# Nanobody substitutions against a TfoX C-terminal domain-containing protein

The target, a TfoX C-terminal domain-containing protein: MNDELLNLKNLGKTSTQWLHAVGIHSATDLRRLGSVGAYRAVRARGFRASKVLLYAIEGALLDVHWNELSPDHKAALLGELETFPVRNKS

The starting nanobody, numbered sequentially along its chain: QLQLVESGGGLVQAGGSLRLSCTASGSAYYMGWFRQGPGKEREFVAYIRVLTGDTYYADSVKGRFTISRDNAKNTLYLQMNSLKSEDTAVYYCAAGYLLGGKLKPVWGKGTRVTVSS

This is the structural model for those sequences.
């Protein structure tokens, strides 16, 4: 039924179930929150997602495998996560 | 050589508007605003992801504040409308730069905004 997220790279059954549990059901929803926002929502719900999920969501939005994110890009995501307590994209 | 220069603070009556500016040197990955009110902890206001242009806001300012960036001038703006007394704070610009293979925030010295009733 709501399989949009499974069509994205890097996202599997567990990660999509976590995203659905926090109200993220589509690529549009995921893009609206962004990778950092979505990752925070999953963690805030109590799911024990690793930083690999953060990279996976970013790659999904960019249509690349998460291992293809450059070291600088990964560092930027971590810096963003540490600096901004973001809940919603405007 | 990484520097952030804020401007635009001042005294304004409730319901009024101000625009803050922050000019950065070098290429930042993200830029944003924090604020610290009297007797309060520093809190997030808004930020922009430079690569995508995506913007994010704290709930307390959503709908009233707009963050934007002029890429040609490497300048970050915060348009603050419908100002309230609780918006009184020192506003700090922050930017994330790649330094020695790590992304680190650089902070400005702040600009004071006072909203009077």
């Amino acid at each position: 039924m709501n399989d949009e997220l499974l069509n994205l790279k890097n996202l599997g059954k567990t990660s999509t179930q976590w995203l659905h549990a926090v109200g993220i059901h589509s690529a549009t929803d995921l893009r609206r929150l962004g990778s950092v926002g979505a990752y925070r929502a999953v963690r805030a719900r109590g799911f024990r997602a690793s930083k690999v999920l953060l990279y996976a969501i970013e790659g999904a939005l960019l249509d690349v495998h998460w291992n293809e994110l450059s070291p600088d890009h990964k560092a930027a995501l971590l810096g963003e996560l540490e600096t901004f307590p973001v809940r919603n994209k405007s | 050589q990484l520097q952030l220069v804020e401007s635009g603070g001042g005294l304004v009556q409730a319901g009024g508007s101000l625009r803050l500016s922050c000019t950065a040197s070098g290429s930042a990955y993200y830029m944003g605003w924090f604020r610290q009110g009297p007797g309060k902890e520093r809190e997030f206001v808004a930020y922009i992801r430079v690569l995508t242009g995506d913007t994010y806001y704290a709930d307390s300012v959503k709908g009233r504040f707009t963050i934007s960036r002029d890429n040609a001038k490497n300048t970050l703006y915060l348009q603050m409308n419908s100002l309230k007394s609780e918006d009184t704070a020192v506003y700090y610009c922050a930017a994330g730069y790649l330094l020695g293979g790590k992304l680190k925030p650089v902070w400005g010295k702040g600009t004071r905004v006072t909203v009077s009733s």

All structures and binding effects described here were computed, and none was measured in an experiment.

## Step 1: Y47F

Binder Tyr47 hydrogen-bonded to target Glu80 and lay against Glu80, Phe84 and Val86. Removing its hydroxyl with Y47F was predicted to impair binding. No reliable pose emerged, but the missing hydrogen bond was a plausible cause. The starting design remained the reference, the best design so far.

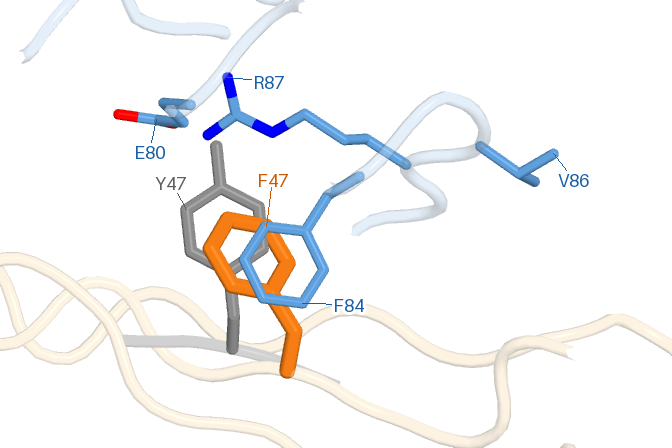
Y47F, with the old side chain in gray, the new one in orange, and target Glu80, Phe84, Val86 and Arg87 in blue. Dashes in these pictures mark polar contacts in a single prediction; only those that persist from model to model count as bonds in the text.

## Step 2: Y30G and P105T

Binder Tyr30 touched target Gly79, Glu80, Thr83 and Phe84 and hydrogen-bonded to Thr83, which binder Pro105 only grazed. Together, Y30G and P105T were predicted to stabilize the complex, and both entered the reference.

Gly30 made no lasting contact, while Thr105 rested on target Thr83. The pose shifted: binder Tyr29 reached target Ala75 and Gly79, binder Arg49 met target Ala76, and binder Phe44 left target Phe84. Removing a bulky ring may have allowed better seating, though neither substitution was tested alone.

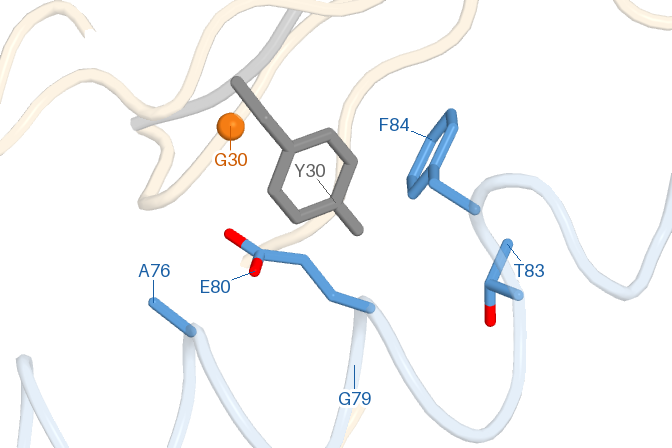
Y30G beside target Gly79, Glu80, Thr83 and Phe84.

## Step 3: Y47T

Y47T replaced the binder tyrosine touching target Glu80 and Phe84. Predicted affinity fell sharply, and the binding geometry was uncertain. Threonine has a hydroxyl too, but was probably too short to reach the glutamate or replace the ring's packing.

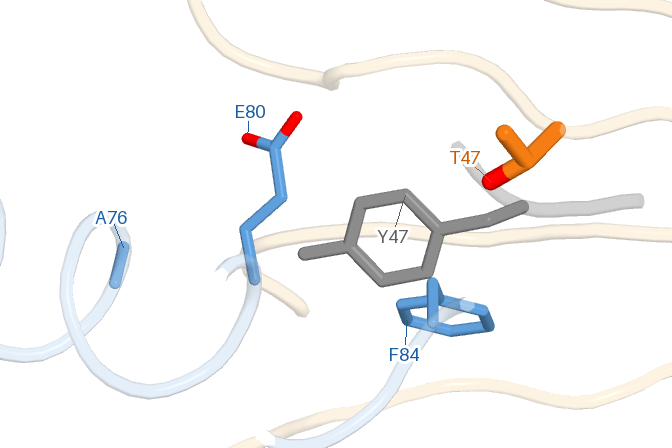
Y47T near target Ala76, Glu80 and Phe84.

## Step 4: Y29F

Binder Tyr29 covered target Ala75, Ala76 and Gly79, small residues on a helix. Y29F was inferior to the reference by the score. The ring kept Ala76 and Gly79 but lost Ala75, and contacts elsewhere rearranged. The hydroxyl may have helped extend or position the ring across this patch.

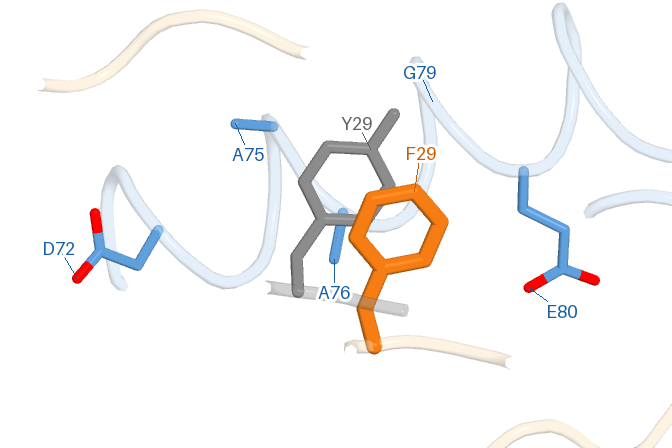
Y29F with target Ala75, Ala76 and Gly79.

## Step 5: L51V and T52Y

Binder Leu51 leaned on target His73, whereas binder Thr52 had no consistent partner. L51V with T52Y was predicted to destabilize the complex severely and gave no dependable pose. Valine's shorter reach or tyrosine's bulk could have been responsible.

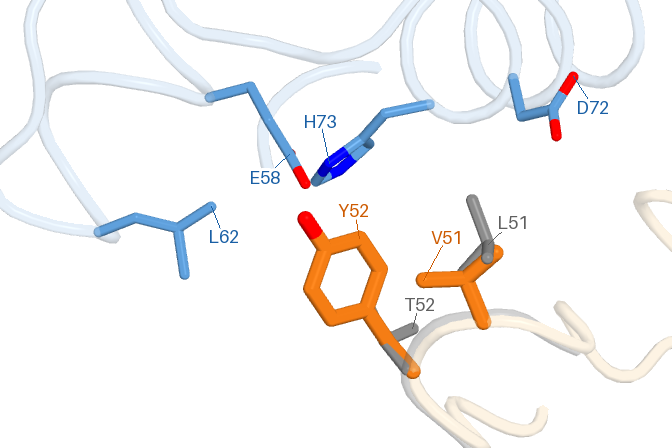
L51V and T52Y laid onto the reference pose, near target Glu58, Leu62, Asp72 and His73.

## Step 6: G96Q

G96Q added a side chain at binder Gly96, which only brushed target Phe84. The variant was far inferior by the score and could not be placed reliably. A long, polar glutamine may have lacked room or hydrogen-bond partners here.

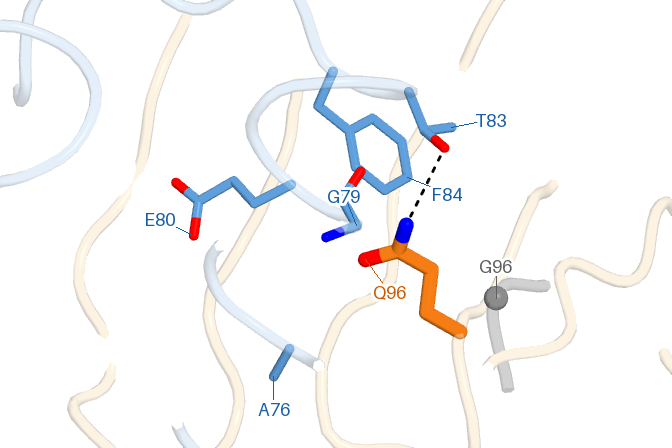
G96Q facing target Gly79, Glu80, Thr83 and Phe84.

## Step 7: L51F and L103D

Binder Leu51 contacted target His73, and binder Leu103 contacted target Ala75 and Leu78. With L51F and L103D, predicted affinity fell steeply, leaving the new contacts unresolved. Placing a charged aspartate against nonpolar residues was probably costly, although the larger ring at position 51 might also have interfered.

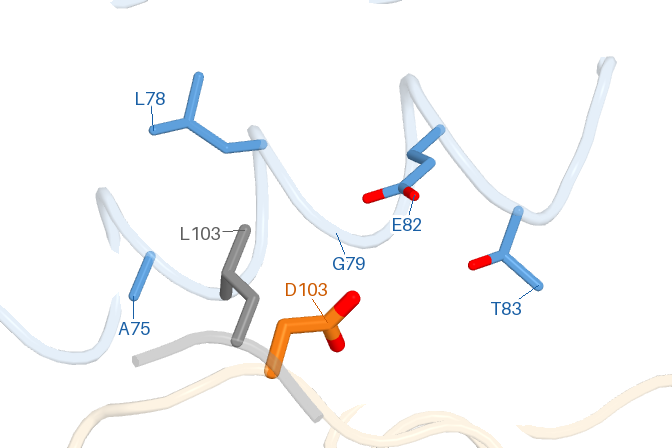
L103D near target Ala75, Leu78, Gly79 and Glu82.

## Step 8: L51N and T105I

L51N put a polar group at the contact with target His73, while T105I removed a hydroxyl next to target Thr83. The pair was predicted to impair binding greatly, and no trustworthy pose showed why. Steps 5, 7 and 8 all replaced binder Leu51, suggesting that it mattered, but each carried a second substitution.

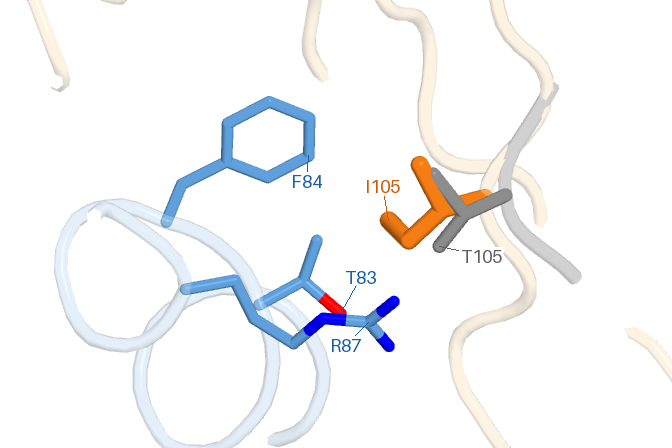
T105I overlaid on the reference pose, with target Thr83, Phe84 and Arg87.

## Step 9: Y29L

Y29L exchanged the binder ring over target Ala75, Ala76 and Gly79 for a branched aliphatic group. It was predicted to destabilize the complex strongly, and its placement was unclear. Since phenylalanine had cost less, a flat aromatic face seemed to suit this shallow surface.

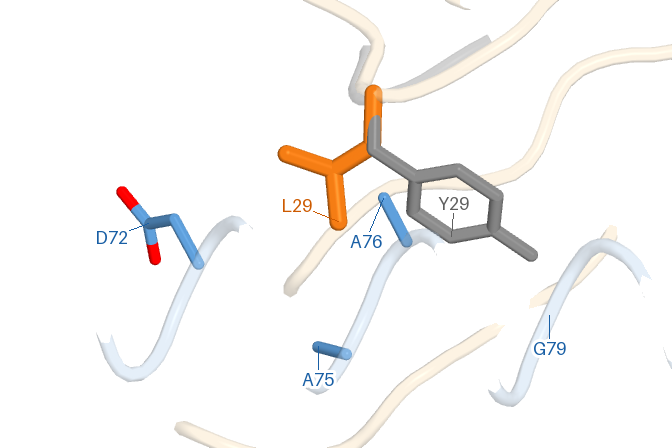
Y29L alongside target Asp72, Ala75, Ala76 and Gly79.

## Step 10: L103P

L103P replaced the binder leucine resting on target Ala75 and Leu78. Predicted affinity rose, and this variant became the reference.

Pro103 sat against target Gly79. Binder Arg49 gained a hydrogen bond to target Ser35 and binder Leu98 met target Asp72, while contacts elsewhere with target His73, Ala75 and Ala76 lapsed. Compact, rigid proline may have fitted close to the glycine and steadied the binder loop.

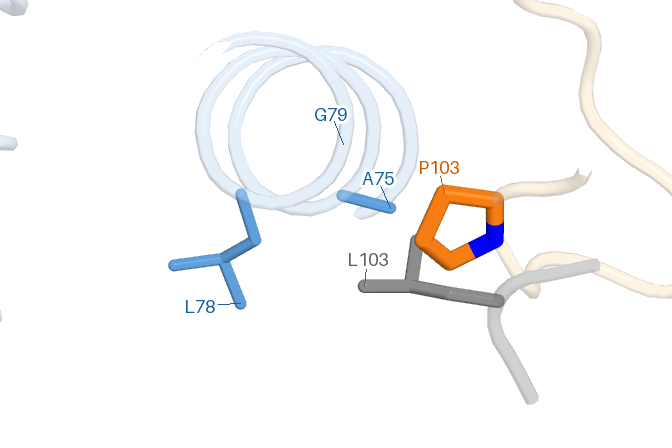
L103P beside target Ala75, Leu78 and Gly79.

## Step 11: Y47L

Binder Tyr47 still hydrogen-bonded to target Glu80 and touched Phe84 and Val86. Y47L proved inferior by the score. Leucine retained only Phe84, while binder Arg49 lost target Ser35 and binder Ala94 lost target Phe84. Taken with Y47F and Y47T, this suggested that the site favored both the ring and its hydroxyl.

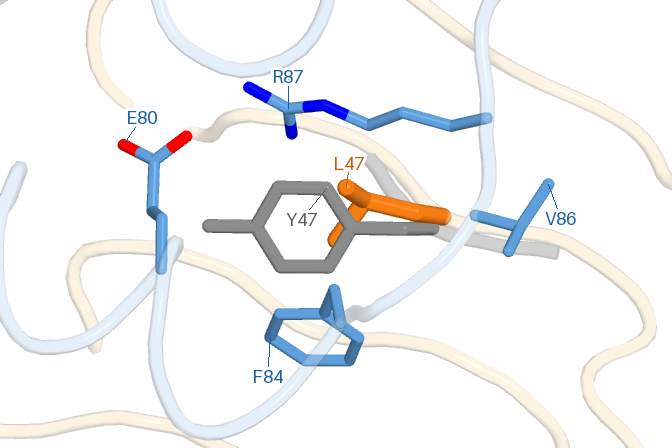
Y47L with target Glu80, Phe84, Val86 and Arg87.

## Step 12: Y29L and Y56L

Binder Tyr29 lay over target Ala76 and Gly79, and binder Tyr56 over target loop residues Val86 and Asn88. Combining Y29L and Y56L made predicted affinity fall a long way, with no well-defined pose. Y29L alone had been very damaging in an earlier reference, so the contribution of Y56L remained unknown.

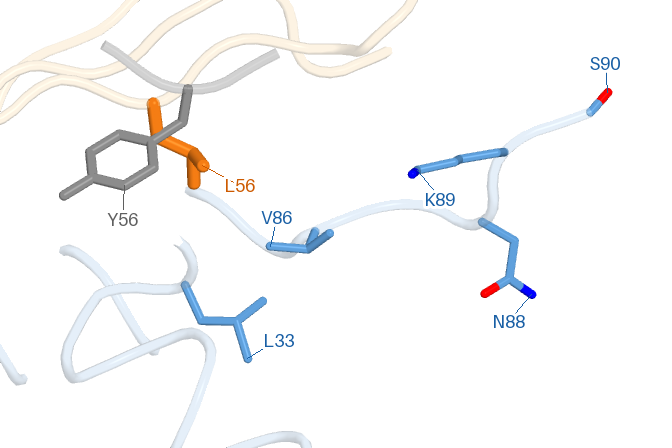
Y56L near target Leu33, Val86, Asn88 and Lys89.

## Step 13: R49N

Binder Arg49 formed salt bridges with target Glu58 and Glu80 and a hydrogen bond with Ser35. R49N was predicted to impair binding severely. Asparagine managed just a hydrogen bond to Glu80, probably because a short, neutral side chain could neither span the glutamates nor offset their charge.

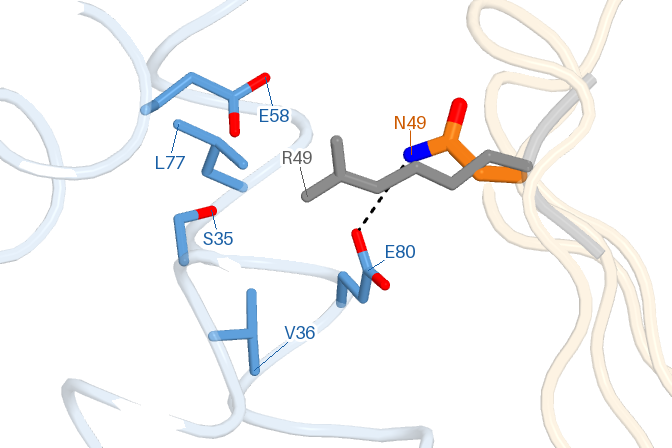
R49N among target Ser35, Glu58 and Glu80.

## Step 14: G101W

Binder Gly101 made only glancing contact with target Asp72 and Ala75. G101W was predicted to destabilize the complex. Tryptophan touched target Pro71 and Asp72 and hydrogen-bonded to the latter, while binder Tyr56 lost target Asn88. These contacts did not readily explain the result; the loop may have needed glycine's flexibility.

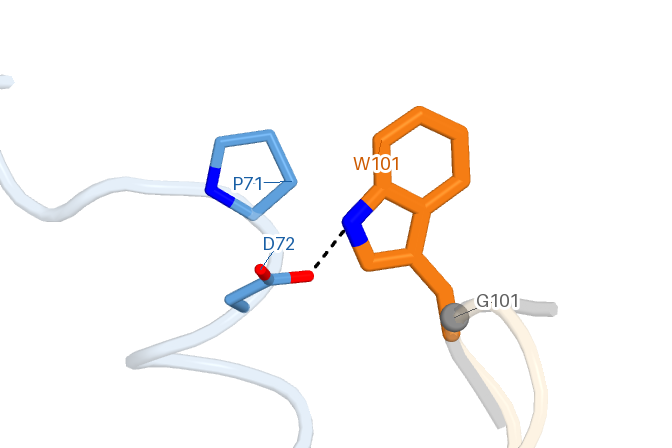
G101W next to target Pro71 and Asp72.

## Step 15: R49Y and L98I

Binder Arg49 bridged target Glu58 and Glu80, and binder Leu98 touched target Asp72 and Ala75. With R49Y and L98I, predicted affinity fell. Tyr49 hydrogen-bonded to target Glu58 and His73, and Ile98 added target Ala76. However, the salt bridges disappeared, as did the hydrogen bond from binder Tyr47 to target Glu80. Those losses likely outweighed the gains, though the substitutions could not be judged separately.

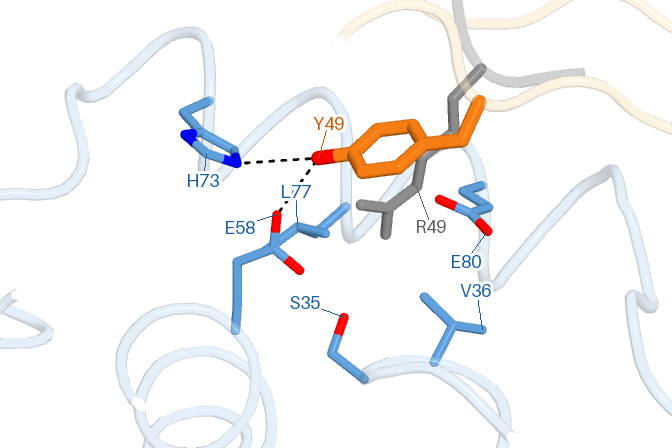
R49Y among target Ser35, Glu58, His73 and Glu80.

## Step 16: G96V

G96V replaced the binder glycine that scarcely reached target Phe84. The variant was superior by the score and became the reference.

Val96 nestled against target Gly79, Glu80 and Thr83. Binder Tyr56 gained target Leu33 and binder Leu98 gained target Ala76, although binder Tyr29 and Arg49 gave up some contacts. Compact, nonpolar valine apparently filled a space that had not suited glutamine in the earlier reference.

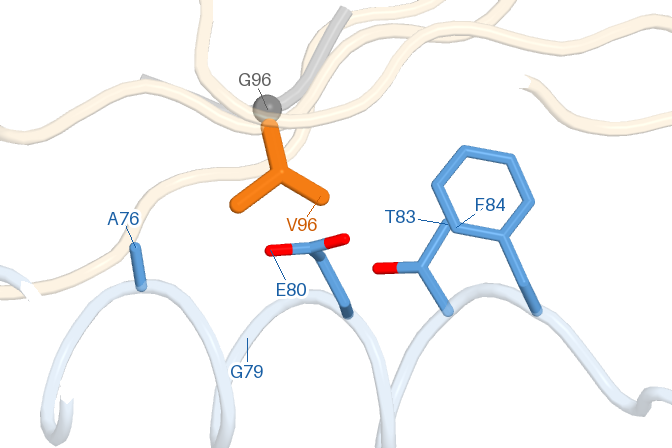
G96V facing target Gly79, Glu80, Thr83 and Phe84.

## What the predictions favored

The best design carried Y30G, G96V, L103P and P105T: QLQLVESGGGLVQAGGSLRLSCTASGSAYGMGWFRQGPGKEREFVAYIRVLTGDTYYADSVKGRFTISRDNAKNTLYLQMNSLKSEDTAVYYCAAVYLLGGKPKTVWGKGTRVTVSS

It was far superior to the start by the score, and its interface was modelled with moderate confidence.

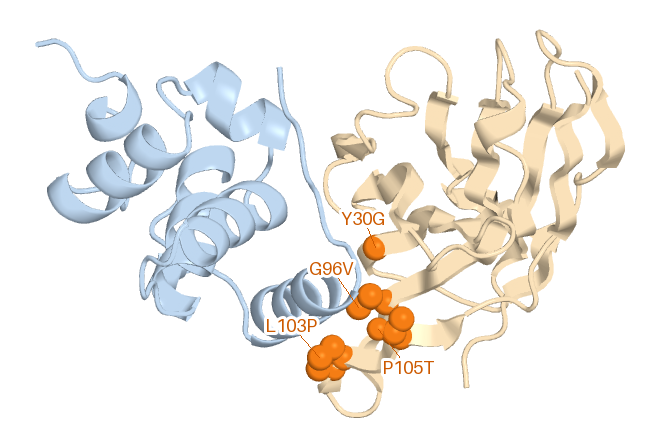
The final complex, with the target in pale blue, the binder in pale orange and side chains differing from the start as orange spheres.

The predictions favored a long, positive side chain, binder Arg49, between target Glu58 and Glu80, and a tyrosine at binder position 47 to hydrogen-bond to Glu80 while packing against Phe84 and Val86. Binder Phe34, Phe44 and Tyr56 added aromatic cover over the target's Phe84–Val86 loop, though none was varied alone.

Along the target helix from Asp72 to Thr83, the preferred binder offered a flat Tyr29, compact Val96 and Pro103, and nonpolar Leu51 and Leu98. Gly30 and Thr105 were favored as a pair, with the threonine hydrogen-bonding to target Thr83.

The predictions argued against replacing binder Tyr29 or Tyr47, neutralizing Arg49, or placing glutamine at 96 or tryptophan at 101. Replacing Leu51 or putting an acid at 103 also looked unfavorable, but only on the evidence of paired substitutions.